Designing a minibinder for a DUF4174 protein

The starting design is a 75-residue minibinder with three helices, and it has no reliably predicted position on its target, a DUF4174 domain-containing protein from Rhodobacterales. Every structure and outcome below comes from a structural model, so the effects are likely but have not been measured.

Target sequence: MTLATLAVLVLTGFSPASLAAQDLVEVVSEPTGTELSTLTVLERWRSDPGTIFDASEINMTDLVYVARPVIVFADSPADPLFDRQIALLNADLSGLALRDVIIIADTDPAARSVVRQEYRPRGFTLLLIDRDGRITQRKPAPWDVRELTRAIDKTPSRLQDIRETGALPR

Starting binder: SAEELIKIVEALLSDENIPEDARITLKWMLRDLRRMEASEDEMDEEDFEQRLEIAARALIVVMRYIEQWKREQQQ

Folding the sequences together gives this model.
């Protein structure tokens, strides 16, 4: 059973020549190696939500509607702001996990990860991305978990989640 | 269009044999798609289309996950 083939046909609605639909088919249909890695990433994240993933193993599209990415960019793994940010995140992993946060790090600009090319950070950069893929915070300095959770809790998606907690199994 | 994506998501949610984490993802996707459809007149057209493309890509990812999960259940 090939749901992906059916999805492409139904998404286009037999609408011909949608460049966006063709781009989606190409991205998803082409063997990038990221599809299997993404499923492994989600399994690892669900097993241990405090895991810090390297940006090279992440496809951001796979996280949309699944998680709230917190991305930590630095120009070097030796950047003291990076060390501080990681320590701050580790101080309350349960608060982040409650909000479906997935932690992603990129300390190697030379690798030119897809994530780094998409967000184009300069120096230390902290991004908070909402469940729908929108950037809600872009900070040049570390934030602690309280600052992150306060920013998350003000988003429409989090307010909606709180209103509808009885509709979700968790 | 948002209407087409909503119909696909609703069809997938009607399937009782899908993994629970996929069901949760589909429910979030449906809520966002319905919100987008309801606020289309208030949104910038380019932003609306970009968000719709993101949702469509996410839908393809979850459909592949369901397919792989079903294949593994048959082994």
């Amino acid at each position: 059973m090939t749901l992906a083939t059916l999805a492409v046909l139904v998404l286009t609605g037999f609408s011909p020549a949608s460049l966006a639909a063709q781009d989606l088919v190409e991205v998803v249909s082409e063997p990038t190696g990221t599809e299997l890695s993404t499923l492994t990433v989600l399994e690892r994240w669900r097993s241990d939500p405090g895991t810090i993933f390297d940006a090279s193993e992440i496809n951001m599209t796979d996280l949309v509607y699944v998680a709230r990415p917190v991305i930590v960019f630095a120009d070097s793994p030796a950047d003291p702001l990076f060390d501080r940010q990681i320590a701050l995140l580790n101080a309350d992993l349960s608060g982040l996990a409650l909000r479906d946060v997935i932690i992603i790090a990129d300390t190697d600009p030379a690798a030119r990860s897809v994530v780094r090319q998409e967000y184009r950070p300069r120096g230390f950069t902290l991004l908070l991305i909402d469940r729908d893929g929108r950037i809600t915070q872009r900070k040049p300095a570390p934030w602690d978990v309280r600052e992150l959770t306060r920013a998350i809790d003000k988003t429409p998606s989090r307010l909606q989640d709180i209103r509808e907690t009885g509709a979700l199994p968790r | 269009s948002a209407e087409e994506l909503i119909k696909i998501v609703e069809a997938l949610l009607s399937d009782e044999n899908i993994p629970e984490d996929a069901r949760i993802t589909l429910k979030w996707m449906l809520r966002d798609l319905r919100r987008m459809e309801a606020s289309e007149d208030e949104m910038d057209e380019e932003d609306f289309e970009q968000r719709l493309e993101i949702a469509a890509r996410a839908l393809i990812v979850v459909m592949r996950y369901i397919e792989q999960w079903k294949r593994e259940q048959q082994q």

Each candidate is made from, and compared with, the best design so far, called the baseline. Mutations are always in the binder.

1. Q: What does E4Y/M29Q/E53K do? It changes a residue in each helix, none with a known target partner. A: The modelled interaction gets weaker. The binder still has no dependable placement, so contacts cannot explain the decline. The starting design remains the baseline.

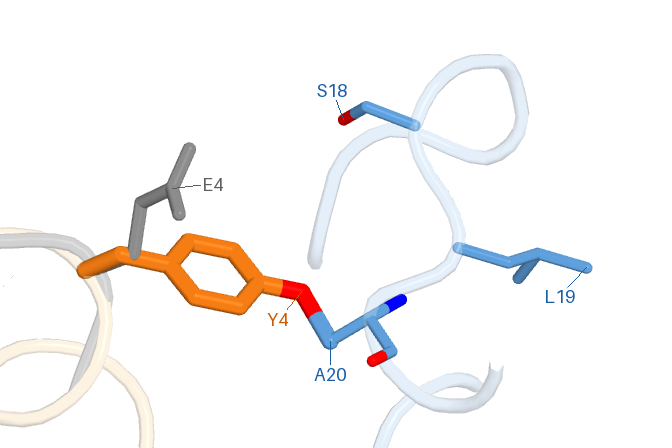
E4Y is overlaid near target S18, L19 and A20, with the old side chain gray, the new one orange and target residues blue. The close-ups each come from a single predicted structure, whose polar contacts are dashed; the text follows the consensus of the predictions, so the two can differ.

2. Q: R35Y/A56S/E67H changes helices 2 and 3, again at residues without established contacts. How does it fare? A: The predicted effect is about neutral, and the mutations are dropped. H67 grazes target V25, while Y35 and S56 find no lasting partner, which seems too little to matter.

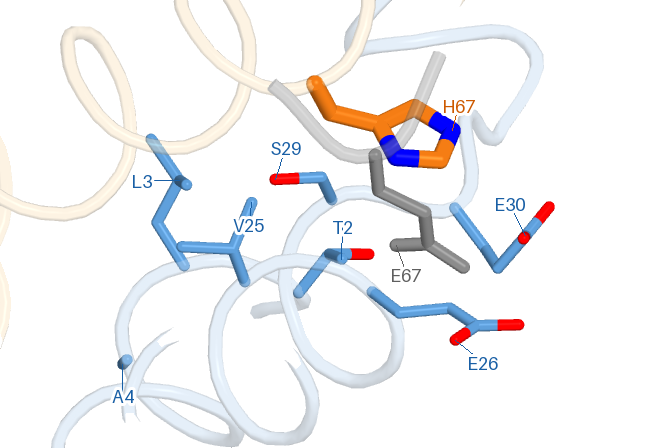
E67H is shown with target L3, V25 and E26.

3. Q: R31K/E53P/E67S keeps a positive charge in helix 2 and removes two acids, not yet tied to any target residue, from helix 3. What follows? A: The modelled interaction hardly changes, so the baseline stays. Proline usually disrupts a helix, but with neither design reliably docked, little can be learned about these positions.

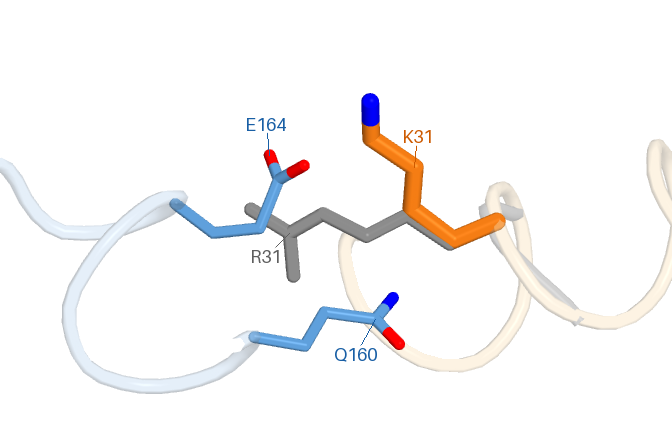
R31K is overlaid near target Q160 and E164.

4. Q: D21E/W28N/E37R alters three helix 2 residues that have no defined partners. What is the result? A: The modelled interaction gets much stronger, and this candidate becomes the baseline. The binder now has a defined pose. E21 rests against target R46, while N28 hydrogen-bonds to the backbone of target Y65 and packs against Y65 and R131. R37 makes no lasting contact. A compact amide may fit this loop better than a bulky tryptophan, though the three mutations share the credit.

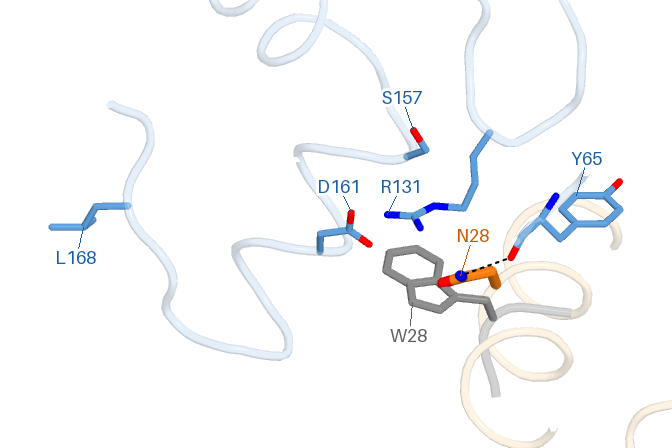
W28N is shown with target Y65, R131 and D161.

5. Q: Binder N28 bonds to the target's Y65 backbone, R31 forms salt bridges with target D161 and E164, and E4 has no regular partner. What comes of E4N/N28D/R31I? A: The predicted effect is strongly negative, and the baseline is kept. The binder no longer docks convincingly. Aspartate lacks asparagine's side-chain hydrogen-bond donor, and isoleucine cannot pair with acids, so either loss could be responsible.

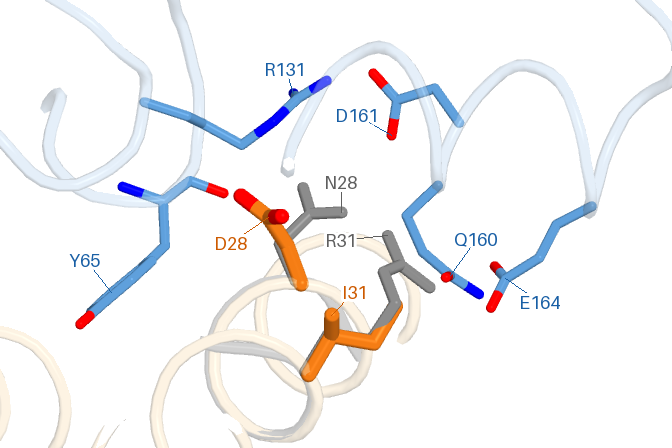
N28D and R31I are overlaid near target Y65, R131, D161 and E164.

6. Q: How does L5A/R57K/A58L compare? Binder A58 sits against target V64 and Y65, R57 brushes target T61, and L5 has no persistent target contact. A: The modelled interaction is far weaker, so these mutations are discarded. No reliable pose remains. Leucine may be too large for the space beside V64 and Y65, and shortening L5 could loosen the binder's own fold.

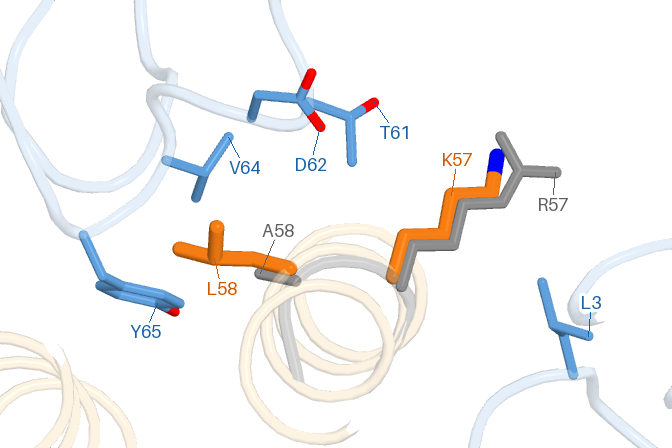
A58L and R57K are overlaid near target T61, V64 and Y65.

7. Q: Binder R51 forms a salt bridge with target D132 and lies against the like-charged R134, while V61 touches target D62. What does R51K/V61L bring? A: It brings a large negative predicted effect and is set aside. The placement becomes uncertain, although both substitutions are conservative. Lysine may fail to reproduce arginine's broad bonding geometry, or leucine may crowd D62.

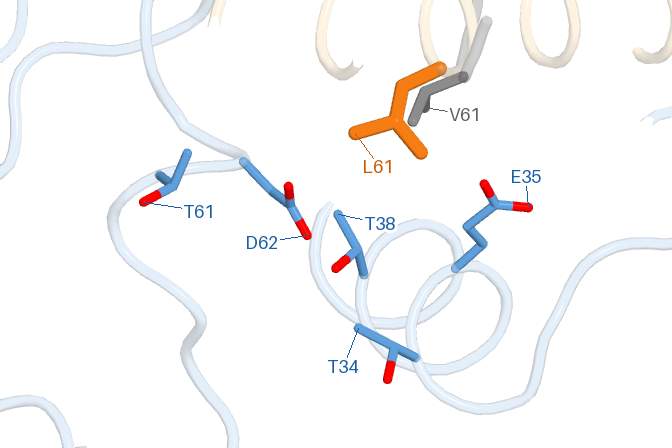
V61L is shown with target E35, T61 and D62.

8. Q: What happens with S1Y/R35H/V61S? Binder S1 has no regular partner, R35 leans on target P156, and V61 meets target D62. A: The modelled interaction weakens sharply, and the baseline stands. In a shifted pose, S61 hydrogen-bonds to D62, Y1 skims target L3, and binder Q68 reaches target L39. H35 loses P156, perhaps because histidine lacks arginine's reach. The added contacts evidently do not compensate.

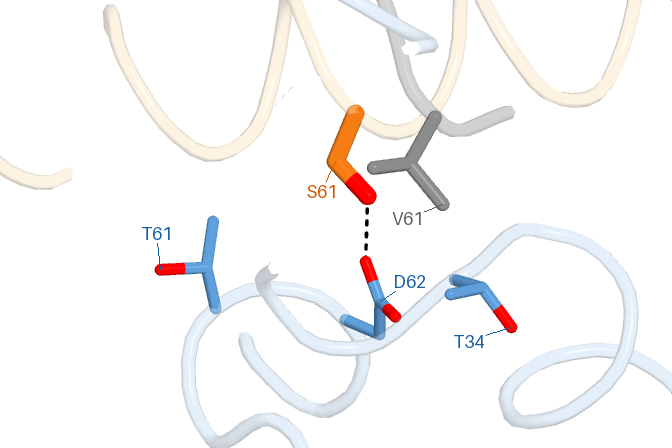
V61S is shown with target T34, T61 and D62.

9. Q: E4V/N28E/I60L replaces the asparagine bonded to the target's Y65 backbone, along with two residues lacking stable target contacts. What is the effect? A: The predicted effect is heavily negative, so nothing is carried forward. The binder shifts: V4 grazes target A7, L60 meets target L24 and V28, and M63 also reaches L24. E28 still touches Y65 and gains a salt bridge with target R131, but loses the backbone bond and approaches the like-charged D161. Together with N28D, this suggests that a neutral donor suits position 28 better than an acid.

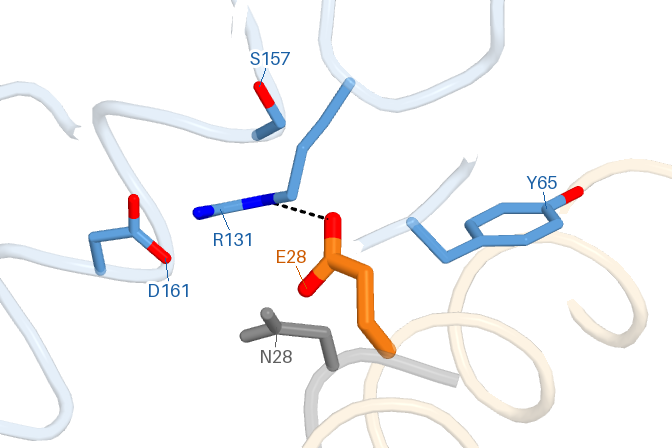
N28E is shown with target Y65, R131 and D161.

10. Q: Binder T25 packs against target Y65 and V66, R64 bonds to the target's V28 backbone, and M63 has no firm partner. Where does T25W/M63E/R64K lead? A: It leads to a much weaker modelled interaction and is dropped. W25 keeps the packing and bonds to the V66 backbone, K64 moves to target E35 and L39, and E63 finds no partner. As the pose shifts, binder N28 trades Y65 for target D161, and R31 loses its salt bridge to target E164. Those losses may outweigh the gains, which include a bond from binder R51 to Y65.

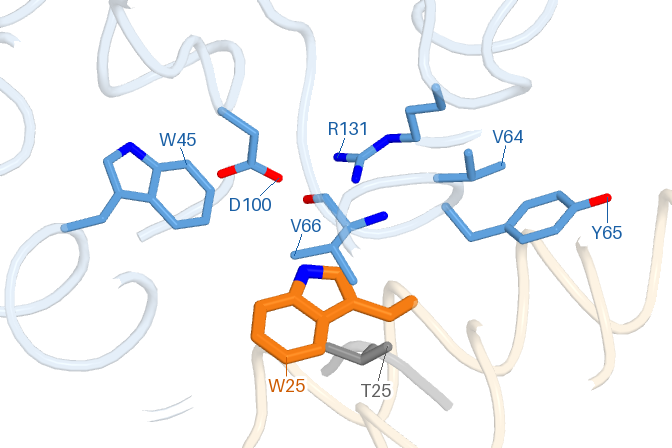
T25W is shown with target V64, Y65 and V66.

11. Q: L5Y/R51W/I60F introduces three aromatic rings. Of the old residues, only R51 steadily engages the target, at D132 and R134. How does it fare? A: The modelled interaction gets far weaker, leaving the baseline in place. The pose is no longer trustworthy. Tryptophan cannot form a salt bridge with D132, and the other rings might disturb the binder's own packing.

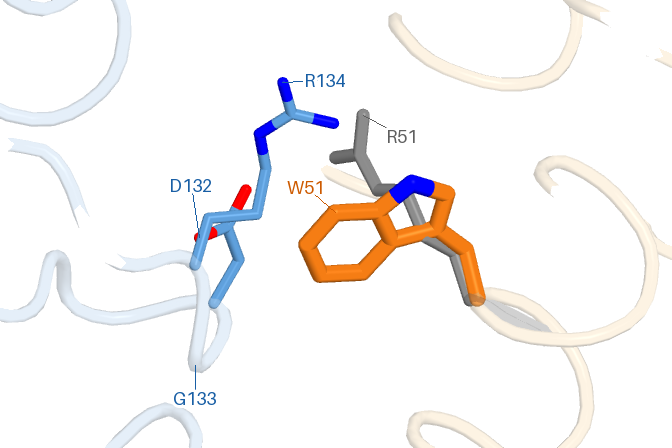
R51W is overlaid near target D132, G133 and R134.

12. Q: Binder E21 lies against target R46, and R35 against target P156. What does E21K/R35A do? A: The predicted effect is strongly negative, and neither mutation is kept. The model cannot settle on a placement. Lysine would put a positive charge beside R46, and alanine is probably too short to reach P156.

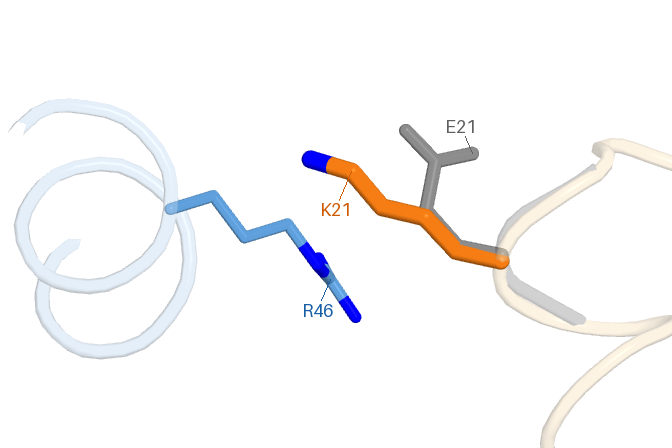
E21K is overlaid near target R46.

13. Q: What follows from M29F/E49N/R64N? Binder M29 packs against target Y65, R64 bonds to the target's V28 backbone, and E49 has no lasting partner. A: A much weaker modelled interaction follows, so the baseline holds. Docking becomes unreliable. A rigid phenylalanine may fit Y65 less well than flexible methionine, and asparagine, like lysine before it, may be unable to reproduce arginine's backbone bond.

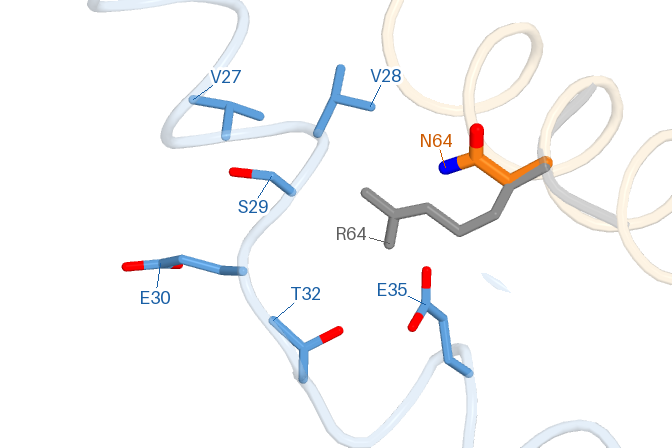
R64N is overlaid near target V28, S29 and E30.

14. Q: E21Q/T25E changes the residues resting on target R46 and on target Y65 and V66, respectively. What is the outcome? A: The predicted effect is large and negative, and the pair is discarded. No dependable pose emerges. Q21 gives up a charge complementary to R46, while E25 may place an unpaired charge against a largely hydrophobic patch.

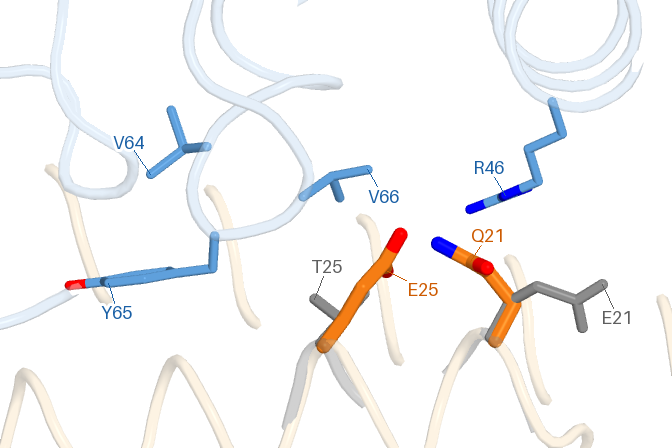
T25E and E21Q are overlaid near target R46, V64, Y65 and V66.

15. Q: Binder T25 contacts target Y65 and V66, and I54 contacts target V64. How does T25Q/I54T compare? A: The modelled interaction gets stronger, making this the new baseline. Q25 keeps the packing and adds a hydrogen bond to the V64 backbone, which T54's partner residue thus shares with helix 2. The pose adjusts, and binder N28 gains a bond to target R131. Glutamine plausibly offers a backbone donor without glutamate's charge or tryptophan's bulk, although its effect is not separated from that of I54T.

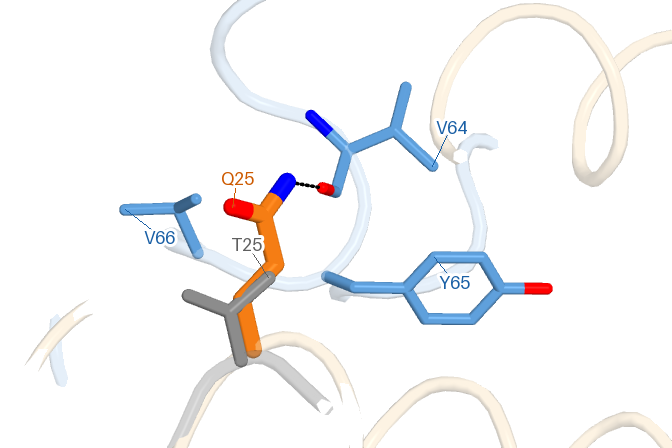
T25Q is shown with target V64, Y65 and V66.

16. Q: E21Y/A55I enlarges the residues touching target R46 and Y65, respectively. What results? A: The modelled interaction is much weaker, and the baseline is retained. Both new residues keep those partners, but the binder moves. Its R64 gains a salt bridge to target E35, while N28 loses its bond to target R131, R35 leaves target P156, and R51 stops packing on target R134. Extra bulk may displace the helices, and position 21 again loses its negative charge.

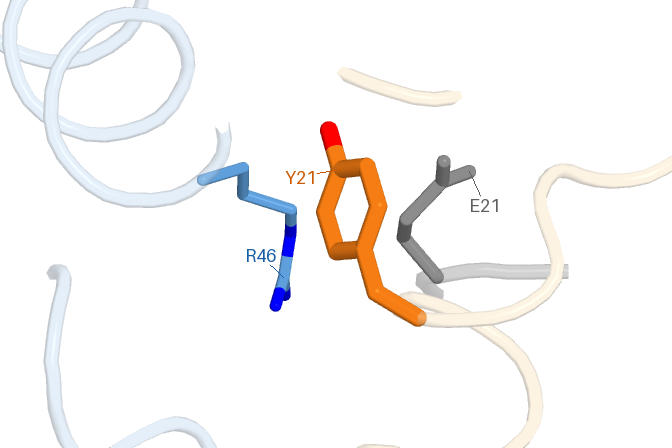
E21Y is shown with target R46.

17. Q: Near the binder's C-terminus, E67 touches target L24 and R71 has no regular partner. What does E67N/R71Q do? A: The predicted effect is essentially neutral, so the mutations are not adopted. The pose shifts, and neither amide holds a target contact, suggesting that the L24 contact contributes little.

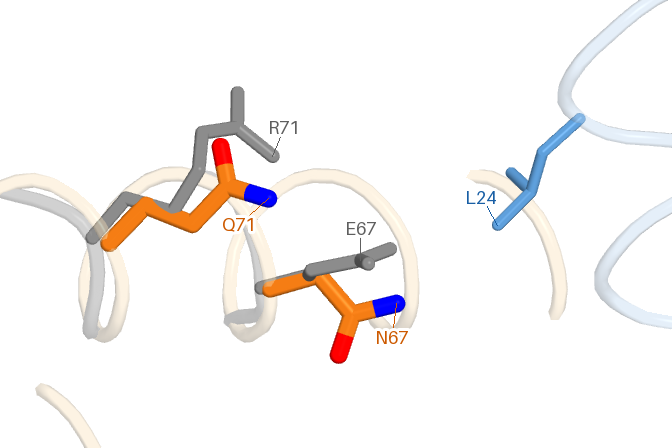
E67N and R71Q are overlaid near target L24.

18. Q: Binder R57 now packs against target L3, while S1 and I24 have no stable target contacts. What comes of S1G/I24S/R57K? A: The predicted effect is positive, and all three mutations are kept. G1 and S24 stay unengaged, and K57 only brushes target T61. In the shifted pose, binder I60 reaches target V27 and R64 regains its bond to the target's V28 backbone. The benefit may be indirect, since the mutated residues' own contacts do not explain it. R57K also appeared in candidate 6, so it is unlikely to account alone for that decline.

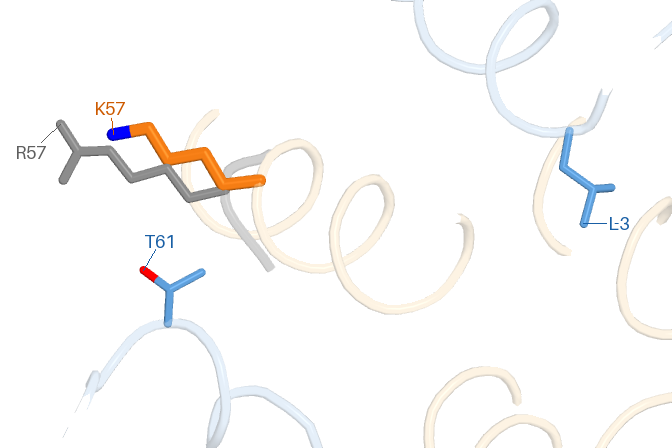
R57K is shown with target L3 and T61.

The best design is candidate 18, which carries S1G/D21E/I24S/T25Q/W28N/E37R/I54T/R57K. Its modelled interaction is far stronger than that of the start, and its interface is confidently predicted.

Final binder: GAEELIKIVEALLSDENIPEEARSQLKNMLRDLRRMRASEDEMDEEDFEQRLETAAKALIVVMRYIEQWKREQQQ

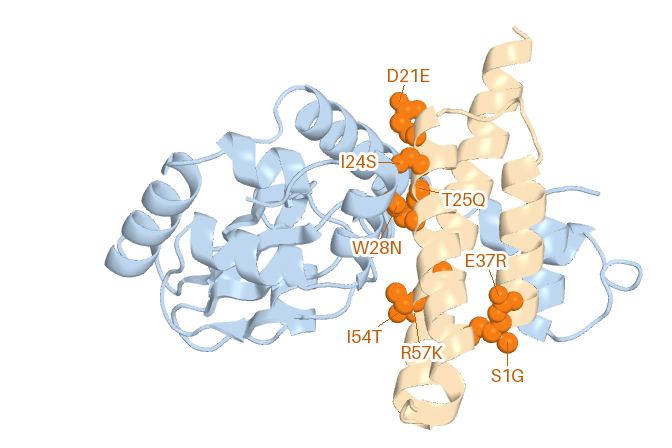
The final complex shows the target in pale blue, the binder in pale orange and the mutated side chains as orange spheres.

The predictions favor a binder centered on the target's V64–Y65–V66 loop. Neutral amides at binder positions 25 and 28 bond to its backbone, with N28 also engaging target R131. Flexible M29, hydrogen-bonding D32 and the small T54, A55 and A58 pack around it.

At the edges, the predictions favor glutamate at binder position 21 beside target R46, and arginines at 31 for target E164, at 35 for P156, at 51 for D132 and at 64 for the V28 and E30 backbone. Hydrophobic binder residues complete the interface: I8, L12, M63 and I66 cover the target's L3, A7 and V10, I60 meets its V27 and V28, and Y65 meets its L39.

The predictions disfavor acids at binder positions 25 and 28, extra bulk at 25, 29, 55 and 58, loss of the acid at 21, and replacement of those four arginines, even by lysine at 51 or 64. New contacts seem not to pay when they displace the central ones. Because every candidate combines mutations, each of these preferences remains an inference.